# Side-chain recognition of an alphaproteobacterial response regulatory domain by a minibinder

The target was a response regulatory domain-containing protein from Alphaproteobacteria.

Target sequence: MTLMPETIDHSGELSGKRIMLLEDEVLIAIDLAYAFEDAGAVAVTANSCDEALEEIEQGLPDAAVLDVNLGRGETCRPVAQKLRELGVPFFLHSGDFDRQGELINELGAKIIPKPTPAHRLVAAVVDLFDD

Starting binder sequence: SNARREIRELLLELIEKMMEIMEEMGDEEITKELKEVHKYVKNRPLSLSMMRFILRFLKEQAKSFSEEEKKEVRELIKILEKKLDEAEAAEAAQ

A model of the two together, with the target as the first chain:
């Protein structure tokens, strides 16, 4: 599409949106948070289910991107279930479809494979708010 | 703002101290992660939310330190927590 880097402020695409990012790897979480903040979002980052659930109690996100595997046997299941109960849309961010296929089918959410550039995750979330 | 710049400088100081500790412990993987986090903090604008997330990450890594090593970073962590609390409250009041 465009042949040139953007010099125009992109802050409006997710302006006013709170986007939860559940990711246990610090550098991935930082990269995602920057990309969402560049699109105007308030990025709410968490590196564990406990942190994510605590953040949800303090303020409902408009959407979430949930890393399926959080390490040490922890998955995003409790957070995904809570968000579903609350009617908050979310994507699953997964690099191991074969091992986690049963969990992914259970959660029934749209899947974004790892690795995916952060700007494409932003685009996917923007599409959630298009009518 | 002056508050965000001050917090950023304190975060860099904490990361640098922790890199020295992790290098002496021989934890090459965590040392490498700390170097990359340092690069992000040094070279990018940071929201208060991101600063809080980074501090949580650093506190988690510090749990593996000896009591002597924890003492080296304890006061800096307390100062950072206080300044983040103050900055967050100030932004919420706007």
């Amino acid at each position: 599409m465009t042949l040139m880097p953007e010099t125009i402020d992109h802050s409006g695409e997710l302006s006013g949106k709170r986007i939860m990012l559940l990711e246990d790897e610090v550098l991935i979480a930082i990269d995602l948070a920057y990309a969402f903040e560049d699109a105007g979002a308030v990025a709410v980052t968490a590196n564990s289910c406990d942190e994510a659930l605590e953040e949800i109690e303090q303020g409902l996100p408009d959407a979430a991107v949930l890393d399926v595997n959080l390490g040490r046997g922890e998955t995003c299941r409790p957070v995904a279930q809570k968000l579903r109960e609350l009617g908050v849309p979310f994507f699953l961010h997964s690099g191991d479809f074969d091992r986690q296929g049963e969990l992914i089918n259970e959660l029934g959410a749209k899947i974004i494979p790892k690795p995916t550039p952060a700007h494409r995750l932003v685009a996917a979330v923007v599409d959630l708010f298009d009518d | 703002s002056n508050a965000r710049r001050e917090i950023r400088e304190l975060l860099l100081e904490l990361i640098e101290k922790m890199m020295e500790i992790m290098e002496e412990m021989g934890d090459e993987e965590i040392t490498k992660e700390l170097k990359e986090v340092h690069k992000y903090v040094k070279n990018r604008p940071l929201s208060l939310s991101m600063m809080r997330f980074i501090l949580r990450f650093l506190k988690e890594q510090a749990k593996s330190f000896s009591e002597e090593e924890k003492k080296e970073v304890r006061e800096l962590i307390k100062i950072l927590e206080k300044k983040l609390d103050e900055a967050e409250a100030a932004e919420a009041a706007q």

All structures were modeled, and every effect on binding is a prediction drawn from them rather than a measurement.

## R44E+P45G+F53L

With R44E+P45G+F53L installed, the binder was predicted to be inferior. Its loop residues R44 and P45 had touched target Y34, while F53, on helix 3, had lain against target V26, A29 and T45 through N47. The variant could not be placed reliably, and no single mutation could be blamed.

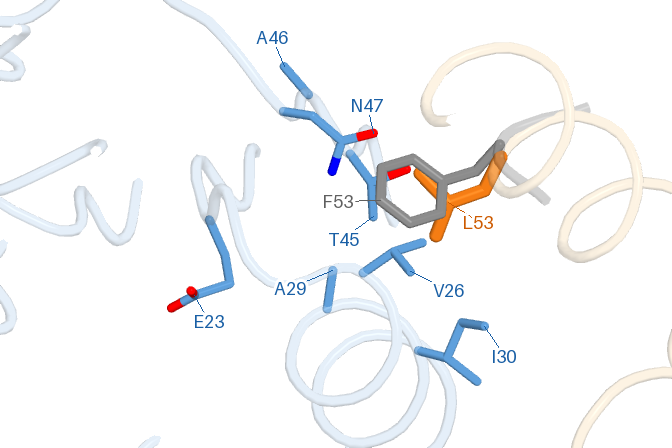
F53L near target V26, A29 and T45, with the old side chain gray, the new one orange and target residues blue. In every panel, a dashed line is a polar contact in that particular model; some don't hold up in repeat predictions, and the text doesn't count them.

## P45L+S47Y+F57L

Per the model, P45L+S47Y+F57L greatly impaired recognition. In the parent sequence, P45 hydrogen-bonded through its backbone to target Y34, S47 bonded to target E37, and F57 covered target V26. The variant's binding mode was uncertain, so the fate of these contacts was unknown.

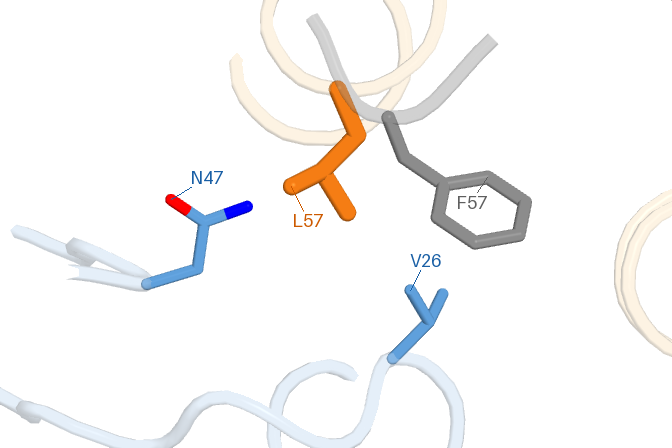
F57L beside target V26 and N47.

## R44M+S47I+F53L

Swapping in R44M+S47I+F53L gave a weaker predicted binder, again without a dependable placement. Isoleucine lacks the hydroxyl that binder S47 had offered target E37, and leucine is smaller than phenylalanine, but neither effect was isolated.

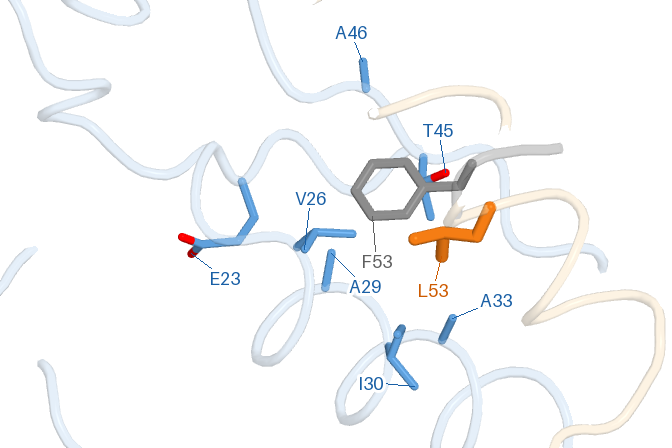
F53L among target V26, A29, T45 and A46.

## Y40K+R56N

Y40K+R56N appeared highly beneficial to predicted binding and was carried forward. On binder helix 2, K40 preserved the tyrosine's contacts with target L27 and I30 and added a salt bridge to target D31. Lysine plausibly suited this boundary because its hydrocarbon stem can cover nonpolar residues while its tip reaches an acid.

On helix 3, N56 exchanged the arginine's salt bridge to target E55 for a hydrogen bond to target E51. Binder R44 also gained a salt bridge to target D38. The two mutations shared the credit.

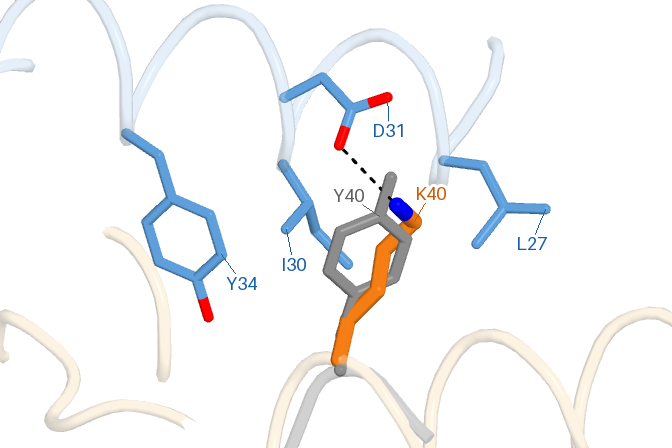
Y40K with target L27, I30, D31 and Y34.

## V37Y

With V37Y installed, the modeled binder proved far inferior and had no well-defined position. The valine, on helix 2, had nestled against target V26 and L27, in a space probably too tight for an aromatic ring.

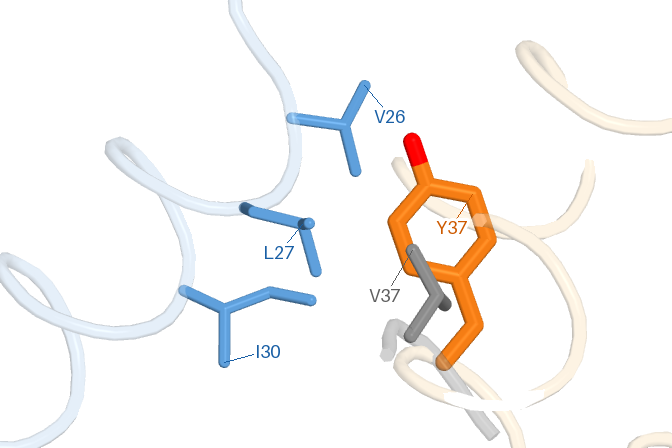
V37Y near target V26, L27 and I30.

## L46I

Per the model, L46I left recognition intact, and the parent sequence was retained. Either isomer in the binder's loop rested against target Y34, suggesting that side-chain branching mattered little here.

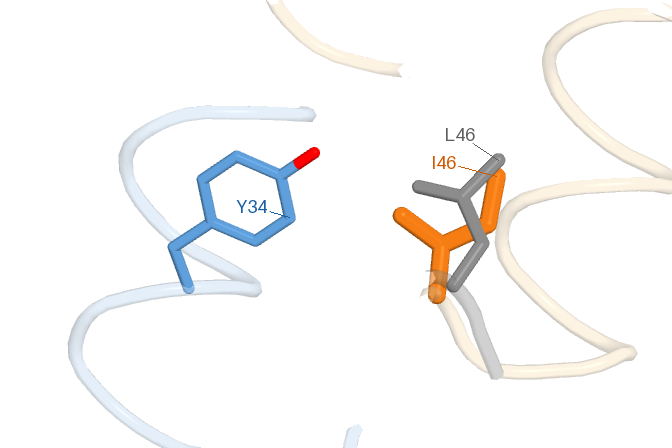
L46I beside target Y34.

## E36V+V37M+I54W

Swapping in E36V+V37M+I54W left a much weaker predicted binder with no trustworthy arrangement on the target. Binder E36 had touched target L27, V37 had met V26 and L27, and I54 had met I30. Enlarging two side chains over this hydrophobic patch may have crowded it.

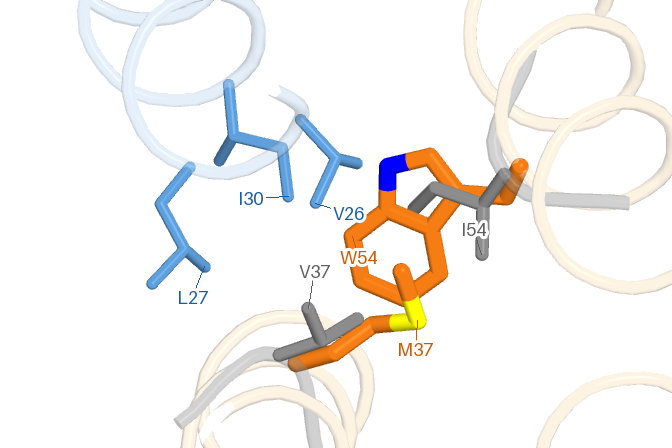
V37M and I54W near target V26, L27 and I30.

## R44Y+F53Y

R44Y+F53Y appeared inconsequential for predicted binding and was not adopted. Binder Y44 lost the salt bridge to target D38, but touched target I30 and Y34 and hydrogen-bonded to D31. Binder Y53 kept the phenylalanine's contacts and added a hydrogen bond to the backbone of target E23. Gains and losses may have balanced.

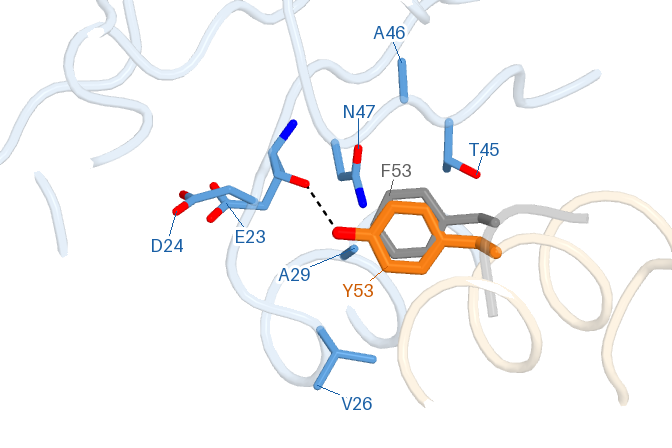
F53Y with target E23, V26, A29 and T45 through N47.

## M19I

With M19I installed, the binder was predicted to be superior, and this variant became the parent sequence. Neither side chain at this helix 1 position made steady contact with the target. Elsewhere, binder V37 and V41 gained contact with target I30, while hydrogen bonds from binder K40 to target Y34 and from binder S47 to target E37 disappeared. A shift in the binder's internal packing was possible, but the contacts did not establish the cause.

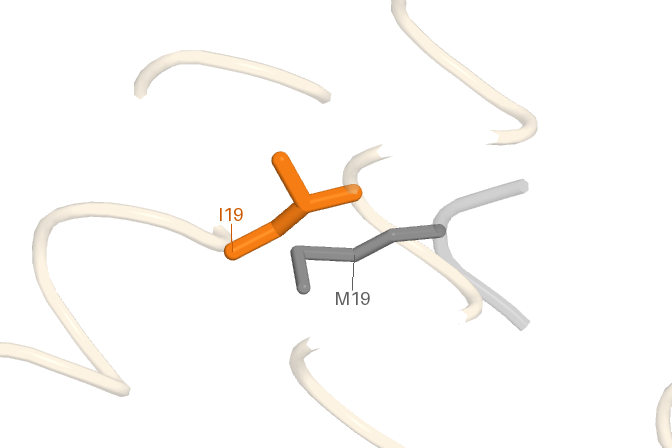
M19I, with no target residue close enough to be drawn.

## P45Y+F57V

Per the model, P45Y+F57V severely impaired recognition. Binder position 45 still only grazed target Y34, and V57 still touched target V26, but binder V37 and V41 lost target I30. Removing either the proline's rigidity or the phenylalanine's broad ring could have unsettled the fit.

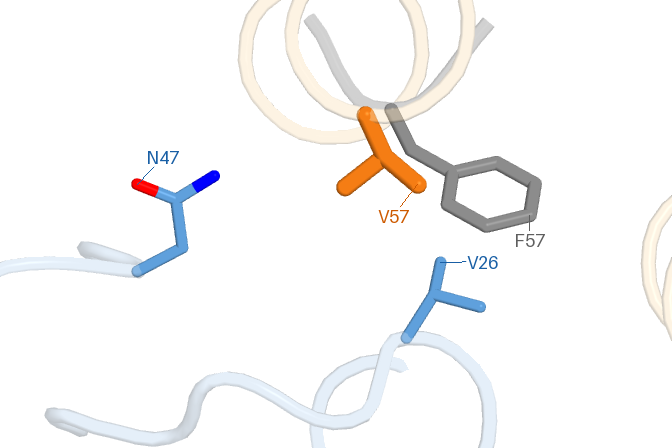
F57V beside target V26 and N47.

## L46M

Swapping in L46M left an equally good predicted binder, and the parent sequence stood. The methionine merely brushed target Y34, while binder P45 and M50 picked up contacts with it. Position 46 seemed tolerant of similarly sized hydrophobic residues.

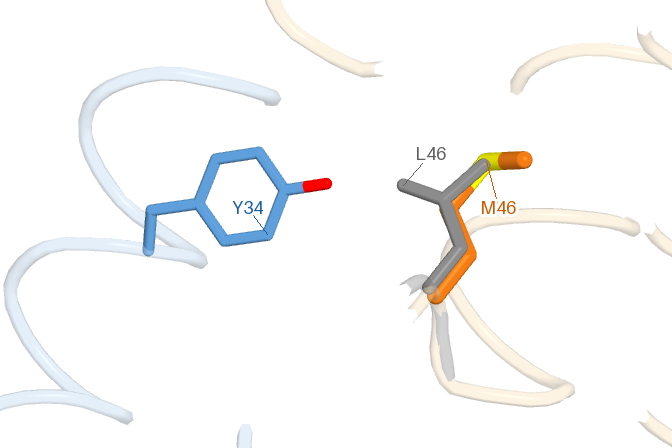
L46M beside target Y34.

## K40A+F53D

K40A+F53D appeared strongly detrimental to predicted binding. Binder A40 lost both target L27 and the salt bridge to target D31. Binder D53 hydrogen-bonded to target T45 and A46, but gave up V26 and A29 and brought a negative charge close to target E51. Lost nonpolar contact and poorer charge pairing probably both contributed.

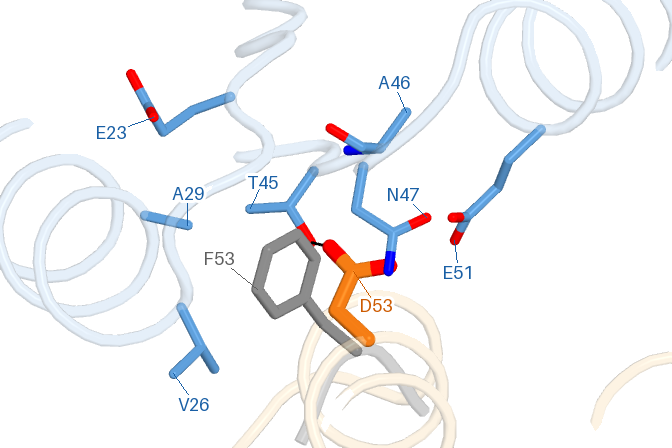
F53D with target T45, A46, N47 and E51.

## R44S

With R44S installed, the modeled binder was far inferior. The serine still touched target Y34, but the salt bridge to target D38 was gone. Since the variant carrying Y44 had tolerated that loss while reaching target D31 and I30, serine was probably too short to supply any substitute.

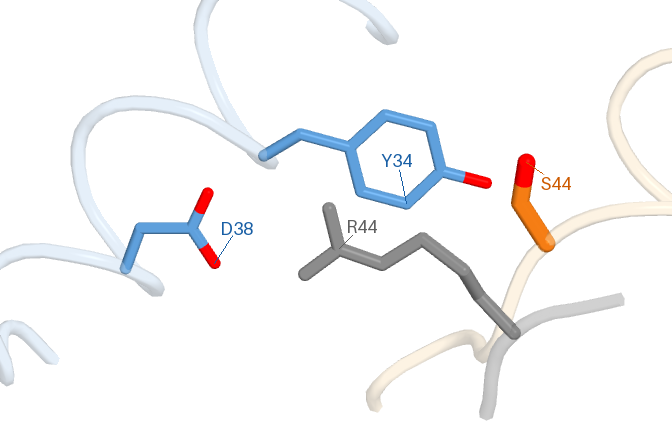
R44S with target Y34 and D38.

## I54Q

Per the model, I54Q sharply impaired recognition. The isoleucine had pressed against target I30, which glutamine scarcely reached, and binder V41 also lost I30. Hydrogen bonds returned at binder K40, S47 and S49, but apparently could not offset a polar amide in this hydrophobic site.

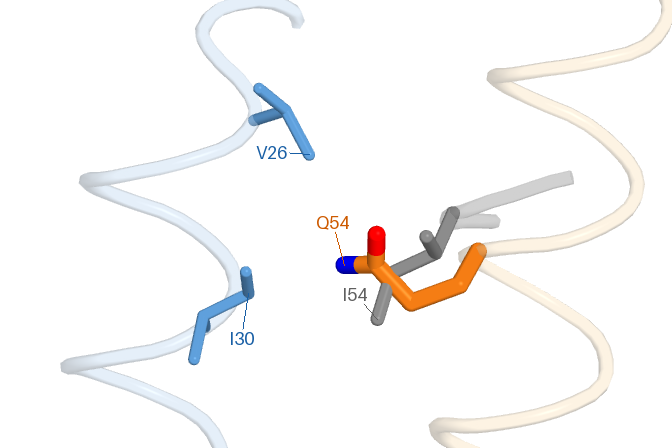
I54Q near target V26 and I30.

## I54W

Swapping in I54W alone gave a much weaker predicted binder that could not be positioned with confidence. Tryptophan was probably too bulky for the space beside target I30. Together with I54Q, this suggested that the site selected for both size and nonpolar character.

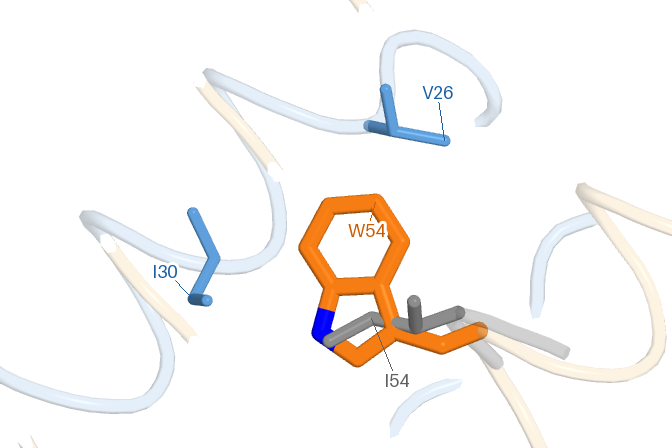
I54W near target V26 and I30.

## M50L+F53V+E91R

M50L+F53V+E91R appeared beneficial to predicted binding and was kept. Binder L50 retained target I30, added A33 and Y34, and formed a backbone hydrogen bond to target T45. The smaller V53 released target E23, V26 and A29 but held T45 through N47. Binder S49 gained contact with target T45, and binder N56 bonded to target N47, so helix 3 may have settled more snugly along the target's strand. On helix 4, neither E91 nor R91 touched the target steadily. The individual contributions remained unresolved.

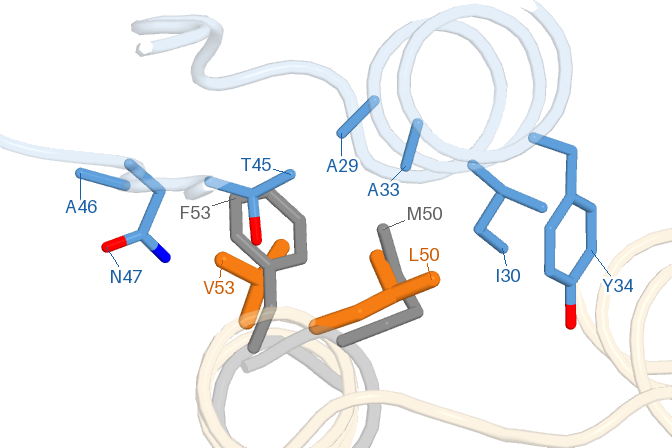
M50L and F53V with target I30, A33, Y34 and T45 through N47.

## What the target asked of a binder

The best design carried M19I+Y40K+M50L+F53V+R56N+E91R. It had a confidently modeled interface and was predicted to bind far better than the starting design.

Final binder sequence: SNARREIRELLLELIEKMIEIMEEMGDEEITKELKEVHKKVKNRPLSLSLMRVILNFLKEQAKSFSEEEKKEVRELIKILEKKLDEAEAARAAQ

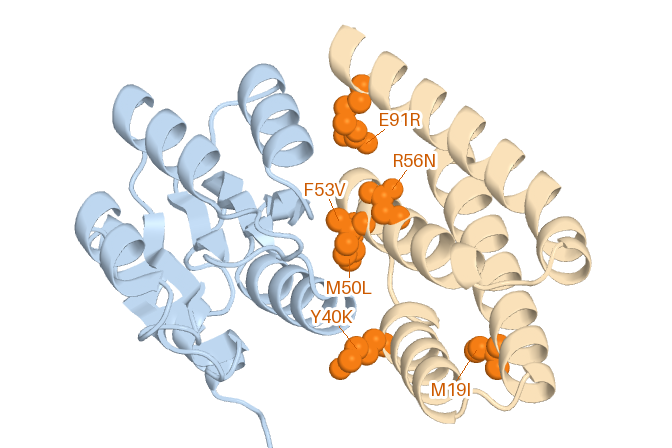
The final complex, with the target pale blue, the binder pale orange and side chains that differ from the start shown as orange spheres.

The predictions favored closely fitted nonpolar residues over the target helix bearing V26, L27, I30 and Y34. Binder V37, V41, L50 and I54 surrounded target I30, and F57 covered target V26. Beside this patch, long basic side chains suited the target's acids, with binder K40 pairing with D31 and binder R44 with D38.

Along the target's strand and the residues beyond it, the favored design used binder S49 to hydrogen-bond to T45, a nonpolar V53 against T45 through N47, and N56 to bond to N47 and E51. Away from the interface, isoleucine was preferred at binder position 19, while position 46 accepted leucine, isoleucine or methionine at the contact's edge.

The predictions disfavored large aromatics at binder positions 37 and 54, glutamine at 54 and serine at 44. Less certainly, because these mutations came in combinations, they argued against shortening K40 or F57, replacing P45, or placing an acid at position 53 near target E51.